A minibinder against the F5/8 type C domain of hemocytin

The target is the F5/8 type C domain of hemocytin from Bombyx mori.

Target sequence: CTEPLGLIGELPLENIQVSSNSEEKDYLSINGNRGWKPLYNTPGWVMFDFTGPRNITGILTKGGNDGWVTSYKVLYTSDFETFNPVIDKDGKEKIFPANFDGIVSVTNEFHPPIRARYLKVLPQKWNKNIELRIEPIGC

Starting binder sequence: DWHALESALFAPMTPAQSDETWRQMHERFAKPGAKEGEDPLGDMTPAAARAFYEAQRKKYFPNSTPESMIERMRR

Here is the predicted structure of the unmutated complex.
């Protein structure tokens, strides 16, 4: 259960929403040479609509030339009424360590996997600016 | 919840509408002297965010309700 679910997995661009700068959301692709940058770092977010529930096992991220995300949190929902945070073992909203530079990918795994239609990723800290390439992983 | 309304609001926006909404958000709530790499909107409370997003909804989608925006996302 490690298939690409995002742009590499051929999710249509229309199924991906971003907080701003939607004209450049194709730059979210892991295969590109730069990342997507919101117009304002906060609120900055990306949301994936998989059209039906998927088993989501992880998220792969990269940065870019003008910055990178160093941590993010994750919300998910199937009913689009209540977004549920991914929780750490202490019962607190989990903050995932992300990238350390603009080049090397970082993968975070969900234990347990998430089952949801919508996955929303919210950068919490970054170097210079949010610049993000991202692929959810699952089946 | 806030994330549902926020997400549903931006889905039908044109890029120009979305960019203007965020410009206004920053103009209203940006915290002077915020550290680079961290959230500059320190003065925005959940209540202020809700009011702001509702005003933007009324401005750009006056024939909608919060519920109709959210229901469209489920289709």
């Amino acid at each position: 259960c490690t298939e690409p679910l995002g742009l590499i997995g051929e999710l249509p661009l229309e199924n991906i929403q971003v907080s701003s700068n939607s004209e450049e959301k194709d730059y979210l692709s892991i295969n590109g040479n730069r990342g997507w940058k919101p117009l304002y770092n906060t609120p900055g977010w990306v949301m994936f609509d998989f059209t039906g529930p998927r088993n989501i096992t992880g998220i792969l991220t990269k940065g870019g030339n003008d910055g990178w995300v160093t941590s993010y949190k994750v919300l998910y929902t199937s009913d689009f009424e209540t977004f549920n945070p991914v929780i750490d073992k202490d019962g607190k909203e989990k903050i995932f360590p992300a990238n350390f530079d603009g080049i090397v990918s970082v993968t975070n795994e969900f234990h347990p996997p998430i089952r949801a239609r919508y996955l929303k990723v919210l950068p919490q800290k970054w170097n210079k600016n949010i610049e993000l390439r991202i692929e959810p992983i699952g089946c | 919840d806030w994330h549902a309304l926020e997400s549903a609001l931006f889905a039908p926006m044109t890029p120009a509408q979305s960019d203007e909404t965020w410009r206004q958000m920053h103009e209203r709530f940006a915290k002077p002297g915020a550290k680079e790499g961290e959230d500059p909107l320190g003065d925005m409370t959940p209540a202020a965010a809700r009011a702001f997003y509702e005003a933007q909804r009324k401005k750009y989608f006056p024939n909608s309700t919060p519920e109709s925006m959210i229901e469209r996302m489920r289709r």

All structures and binding changes described here come from computed predictions of each variant's interface, not from measurements.

For the first step, S7Q+H26L, the model expects binding to fall. In the starting binder, S7 lies against target M47 and F80 and hydrogen-bonds to target K120, while H26 rests on target Y40 and bonds to the backbone of target T42. Leucine cannot make that side-chain bond, and glutamine needs more room than serine. Either could matter, but the variant cannot be placed reliably on the target. The starting design remains the running best.

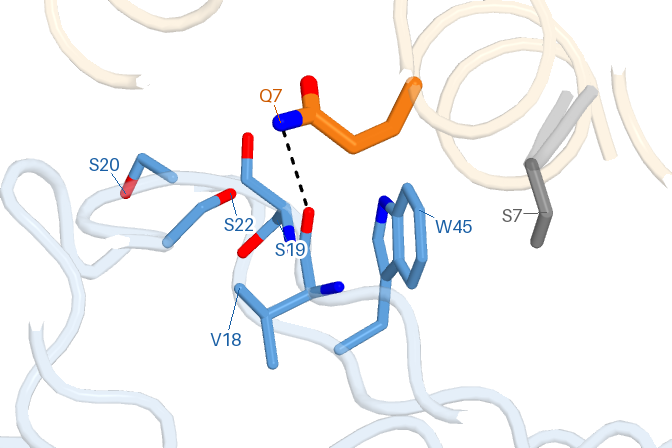
S7Q near target V18, S19, S20 and W45, with the old binder laid onto the new pose, the old side chain gray, the new one orange and target residues blue. In every panel, a dashed line is a polar contact in that particular model; the text goes by what most predictions agree on, which may be fewer bonds.

The predicted effect of W22D+M44F on binding, judged against the running best, is a large improvement. In the binder's second helix, W22 covers target S19, S20, Y40 and P43, whereas the small aspartate packs only against S20. Binder F10 now reaches target Q17 and S19, and binder D19 bonds to the backbone of target N21. Removing the bulky ring may let these residues settle closer. Binder position 44 has no lasting target contact before or after, but an indirect contribution cannot be excluded. Both replacements are carried forward.

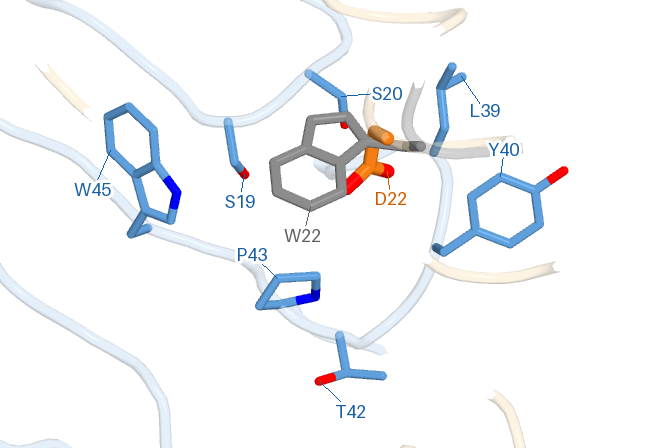
W22D among target S19, S20, Y40 and P43.

For the D22H+D39Q variant, predicted binding stays about the same. Binder H22 recovers the surface that tryptophan covered and hydrogen-bonds to target S20 and the backbones of Y40 and P43. In the binder's loop, Q39 keeps the bond to target T42 and adds others to the target backbone at N41, P123 and Q124. The richer network brings no evident advantage, perhaps because polar groups must give up water to form it. Neither replacement is kept.

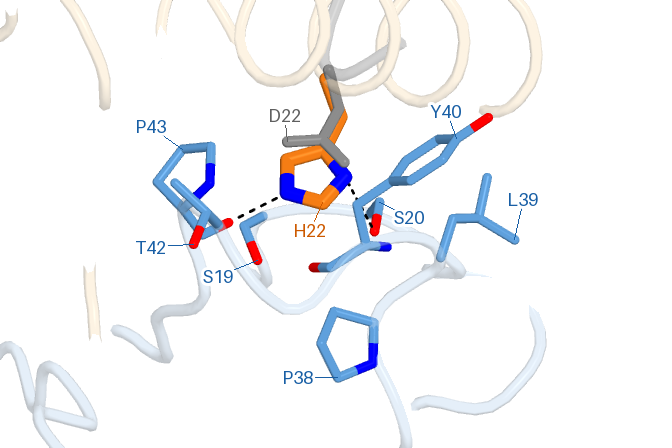
D22H beside target S19, S20, Y40 and P43.

Consider next S18N+G37W. It is predicted to hurt binding badly. Binder S18 only grazes target S19 and S22, but G37 makes a backbone-to-backbone hydrogen bond with target W126. Glycine permits loop shapes that tryptophan adopts poorly, which offers one possible explanation. The variant has no dependable docking position in which to check this, and it is discarded.

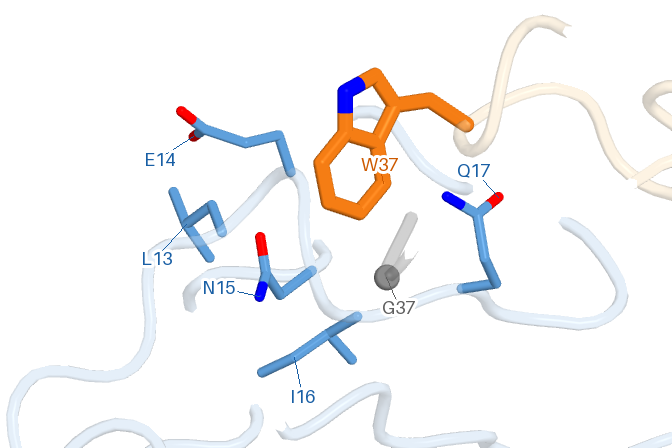
G37W near target L13, E14, N15, I16 and Q17, with the old binder superimposed on the new pose.

H3E+S7L probably makes little difference to modelled binding. In the binder's first helix, E3 lies against target L75 and F83 just as histidine does. Binder L7 gives up serine's hydrogen bond to target K120 but extends its packing from target M47 and F80 to W45, F83 and K120. Added nonpolar contact may offset the lost bond. The running best stands.

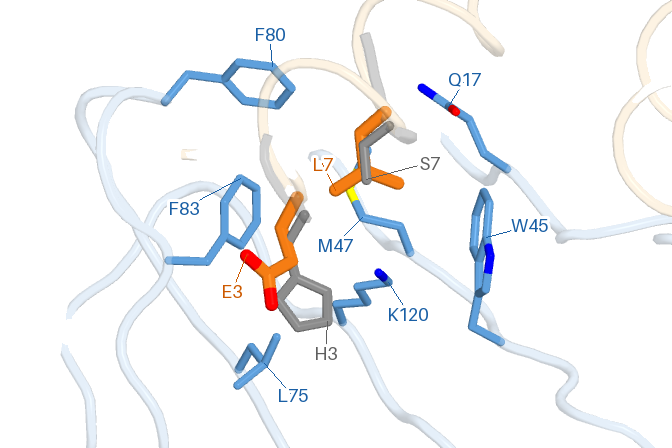
S7L and H3E with target W45, M47, L75, F80, F83 and K120.

For M25F+M73Q, the model expects binding to fall sharply. Binder M25 rests on target P43, and M73, in the fourth helix, lies against the rings of target F80 and Y118. A polar amide may suit that aromatic patch less well than methionine, or phenylalanine may crowd the proline. The new placement is too uncertain to decide between these, and the pair is dropped.

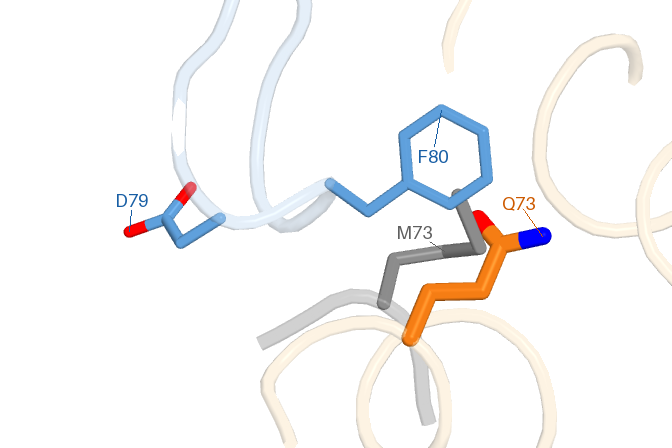
M73Q near target D79 and F80, with the old binder laid onto the new pose.

The computed effect of H3T+R23F on binding is a large reduction. In the running best, H3 contacts target L75 and F83, and R23 lies against target Y40. Threonine is short and less favorable in a helix, while phenylalanine lacks arginine's flexibility and charge. These are only candidate causes, since no trustworthy arrangement of the complex emerges. Neither replacement is retained.

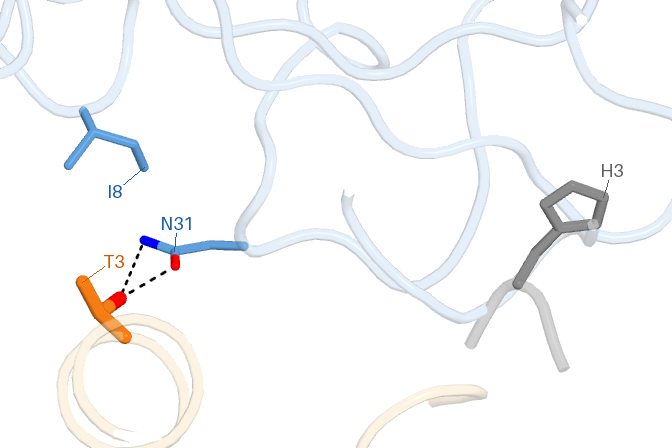
H3T near target I8 and N31, with the old binder superimposed on the new pose.

For the D1M+R23L variant, predicted binding deteriorates greatly. Binder D1 normally touches target T82 and accepts a hydrogen bond from the backbone of target F83, a role that suits methionine poorly. Binder R23, next to target Y40, again becomes hydrophobic, and again the binder's placement is unresolved. The repetition suggests that the arginine matters, without isolating it. The variant is set aside.

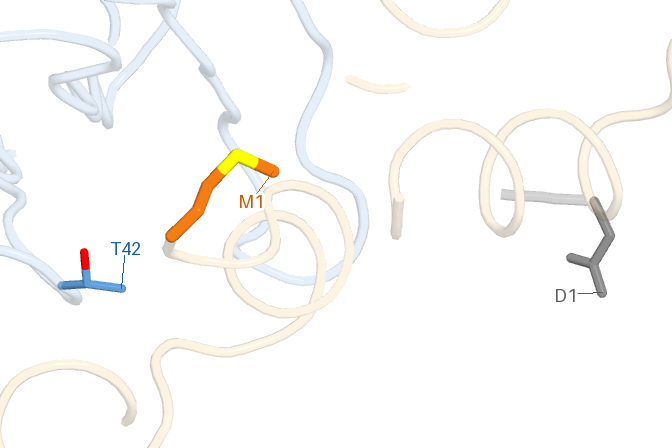
D1M near target T42, with the old binder laid onto the new pose.

The next step is S18K+Q24E. It is predicted to help binding. Binder K18 brushes target Q17 and V18 as well as the S19 and S22 that serine reaches, and binder position 24 has no stable contact in either form. Elsewhere, binder S7 gains target F83 and the backbone of binder A11 bonds to target Q17, while other contacts with Q17 and P43 lapse. These small exchanges do not clearly explain the gain. Both replacements join the running best.

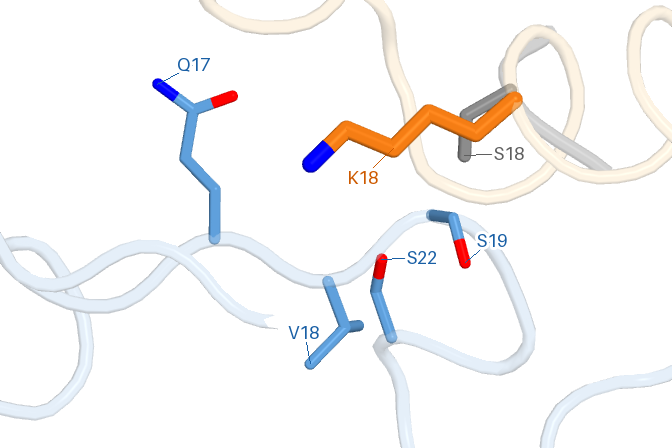
S18K beside target Q17, V18, S19 and S22.

K18R+M73R is expected to impair binding severely. Binder R18 remains at the fringe, near target S19 and S22. Binder R73 forms a salt bridge with target D49 and still touches F80, but loses methionine's packing and backbone hydrogen bond with target Y118. Binder S7 also loses its bond to target K120. A new charge pair seems insufficient to repay disturbance around the aromatic patch, and the running best is unchanged.

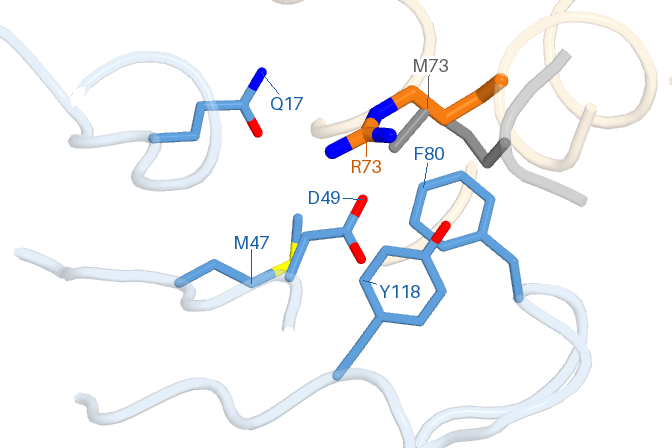
M73R with target M47, D49, F80 and Y118.

For E6V+P40H, the model expects binding to fall. Binder E6 packs against and hydrogen-bonds to target W45 while pairing with the charge of target K120; valine, short and uncharged, only skims them. Binder P40 sits against target N41 and T42, whereas histidine finds no steady partner. Both sites lose interactions, so either could be responsible, and neither replacement is kept.

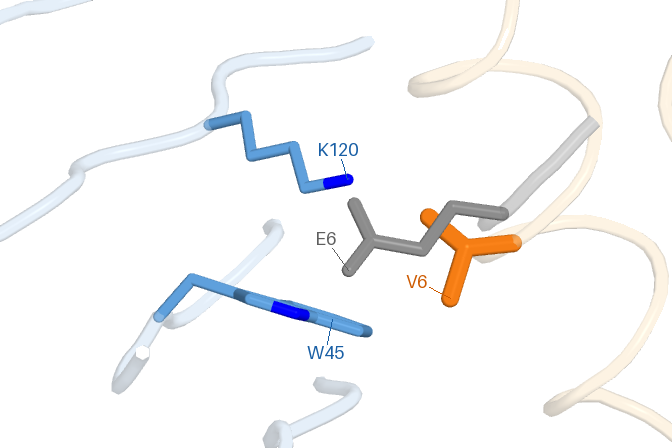
E6V beside target W45 and K120.

The predicted effect of E38V+D39W, judged against the running best, is a reduction in binding. Binder V38 still touches target K125 but cannot form glutamate's salt bridge with it. Binder W39 widens aspartate's contact with target P43 to include T42 and Q124, and adds a backbone bond to Q124. The lost charge pair may outweigh the added surface, or the large ring may strain the loop. The pair is dropped.

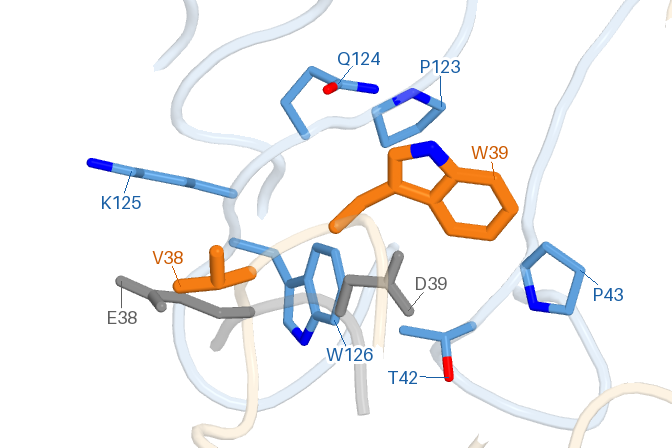
D39W and E38V with target T42, P43, Q124 and K125.

For the H3F+E38M variant, computed binding deteriorates greatly. Binder F3 retains the contacts with target L75 and F83, while M38 touches target K125 without a salt bridge. The backbone bond between binder G37 and target W126 also disappears. A second decline on removing binder E38 suggests that its charge helps anchor the loop, though phenylalanine may share the blame. The running best stands.

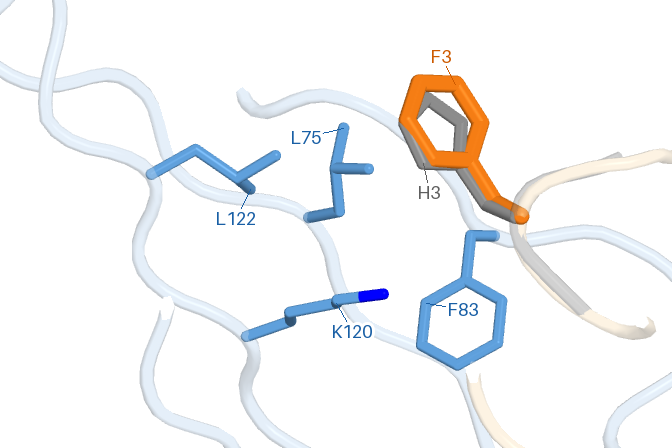
H3F among target L75, F83, K120 and L122.

Now take D1F+R74Y. It is predicted to hurt binding severely. Binder R74 hydrogen-bonds to the backbone of target D79 and forms a salt bridge with target E81, while binder D1 holds the same target loop at T82 and F83. Two uncharged rings plausibly remove both polar attachments, although the variant's position is too uncertain to show new contacts. It is not retained.

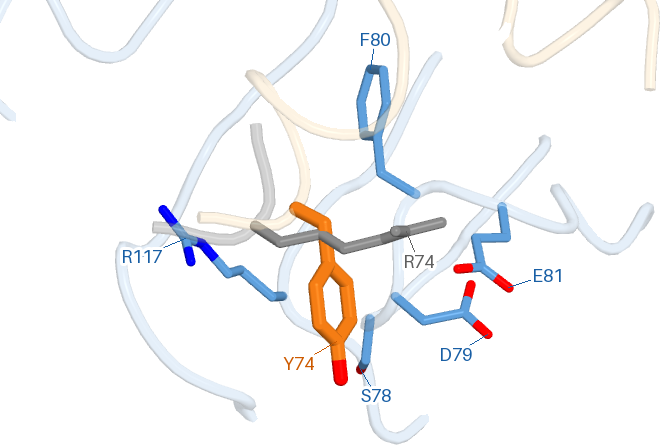
R74Y near target D79, F80, E81 and R117.

P40G+M73R probably impairs binding, according to the model. Binder G40 exchanges proline's packing against target N41 and T42 for a backbone hydrogen bond to T42. Binder R73 again pairs with target D49 and this time keeps the backbone bond to target Y118, yet still fails to pack against that residue. Both R73 variants lose this packing and the bond from binder S7 to target K120, making these plausible shared costs. Neither replacement is carried forward.

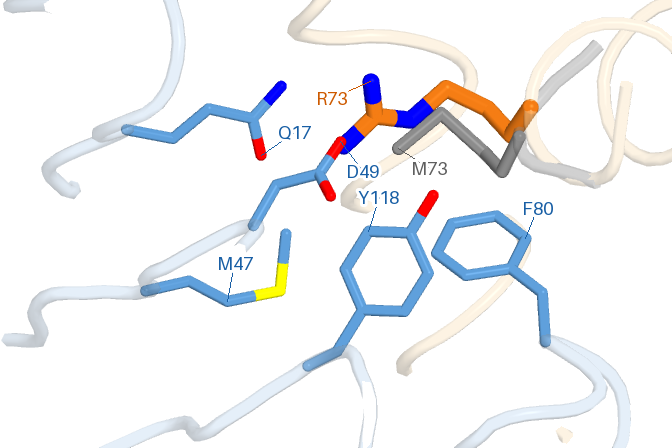
M73R among target Q17, M47, D49, F80 and Y118.

For D1M+D22M, the model expects binding to fall. Binder M1 loses the hold on target T82 and F83 and merely grazes E81. Binder D22, which in the running best touches target S20 and hydrogen-bonds to target T42, gives way to a methionine lying against target S19, Y40 and P43. Nonpolar contact apparently does not make up for what the two aspartates provide, so both stay.

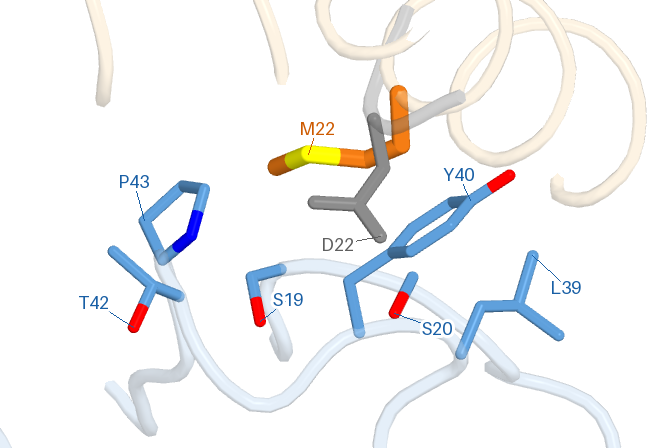
D22M with target S19, S20, Y40, T42 and P43.

The modelled effect of M73L+R75Y on binding is a large reduction. Binder L73 keeps its contact with target F80 and its backbone bond to target Y118, but no longer packs against Y118. Binder position 75 only brushes target R117 with either side chain, while neighboring R74 loses its salt bridge to target E81. Branched leucine may lack methionine's reach, or tyrosine may disturb the end of the helix. The pair is discarded.

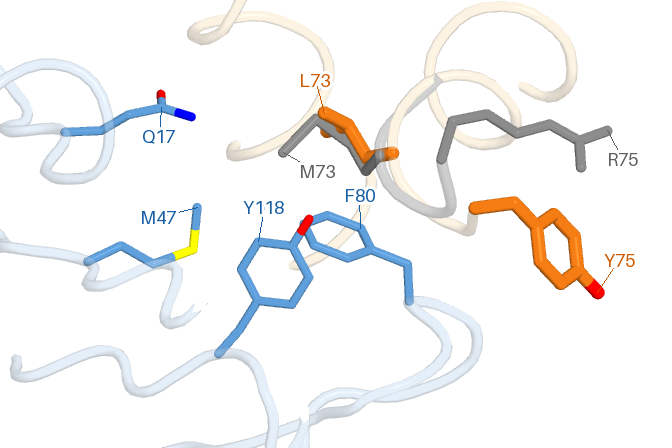
M73L and R75Y with target M47, F80 and Y118.

For the S7N+D22H variant, binding is expected to persist essentially unchanged. Binder N7 preserves the hydrogen bond to target K120, adds bonds to target Q17 and touches W45, though it leaves M47. Binder H22 trades target S20 and T42 for packing against Y40 and P43. As in the earlier neutral steps, these positions seem to accept some alternative sets of contacts. The running best is unchanged.

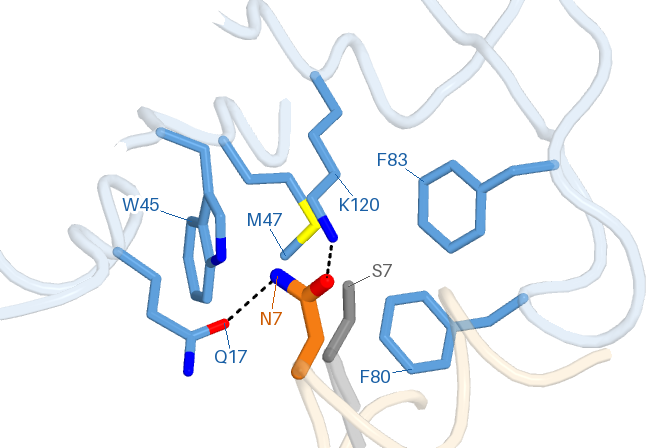
S7N among target Q17, W45, F80 and K120.

Consider D39N+N63D. It is predicted to help binding. Binder D39 rests on target P43, whereas the neutral asparagine makes only glancing contact with target T42, P43, Q124 and W126. Binder position 63 has no persistent target contact before or after. The contacts do not explain the gain, and neither replacement can be credited alone. Both are kept.

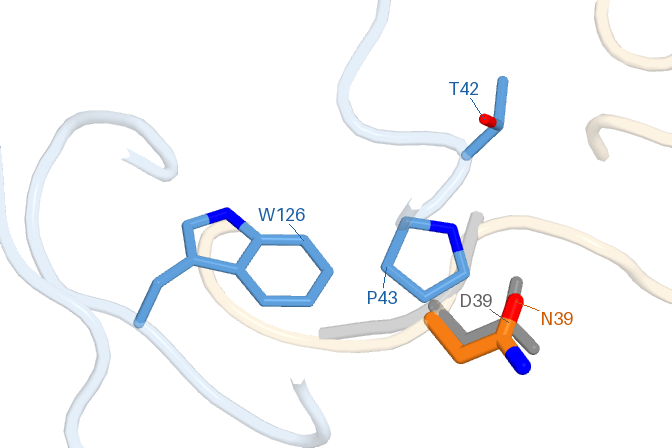
D39N beside target T42, P43 and W126.

The overall best design carries S18K+W22D+Q24E+D39N+M44F+N63D. It is predicted to bind far better than the starting design, and its interface is modelled with confidence.

Final binder sequence: DWHALESALFAPMTPAQKDETDREMHERFAKPGAKEGENPLGDFTPAAARAFYEAQRKKYFPDSTPESMIERMRR

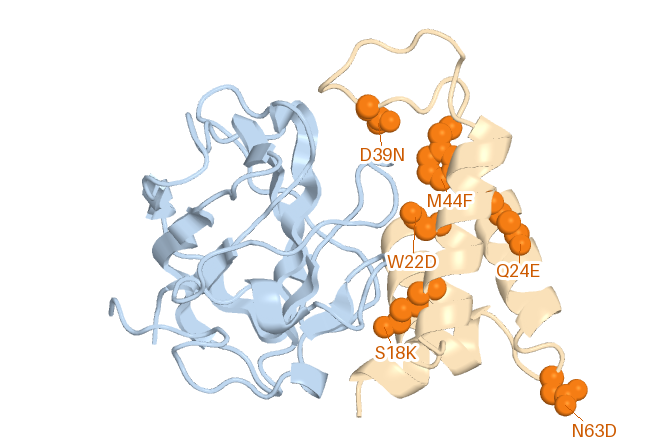
The whole final complex, with the target pale blue, the binder pale orange and the side chains that differ from the start shown as orange spheres.

Because every step changes two residues, the preferences of single positions remain inferences. The predictions favor a binder that covers the target's nonpolar patch of M47, L75, F80, F83 and Y118, using binder H3, A4, S7, I70 and a flexible methionine at 73. Around that patch they favor matched polar partners: binder D1 for the backbone of target F83, binder E6 for target W45 and K120, and binder R74 for target D79 and E81.

Along the target's loop from Y40 to P43, the predictions favor a small aspartate at binder position 22, with histidine tolerated, supported by binder R23, H26 and P40. Target K125 and W126 appear best met by an acidic binder residue at 38 and glycine at 37. Binder K18, E24, N39, F44 and D63 accompany predicted gains despite little or no direct contact, and binder position 7 tolerates leucine or asparagine in the pairs tried.

The predictions disfavor variants that put hydrophobic or aromatic side chains in place of the binder's charged residues at 1, 6, 23, 38 or 74, tryptophan at 37, or glutamine, arginine or leucine at 73. On this target they favor preserving those interactions over adding new hydrogen bonds or packing at their expense.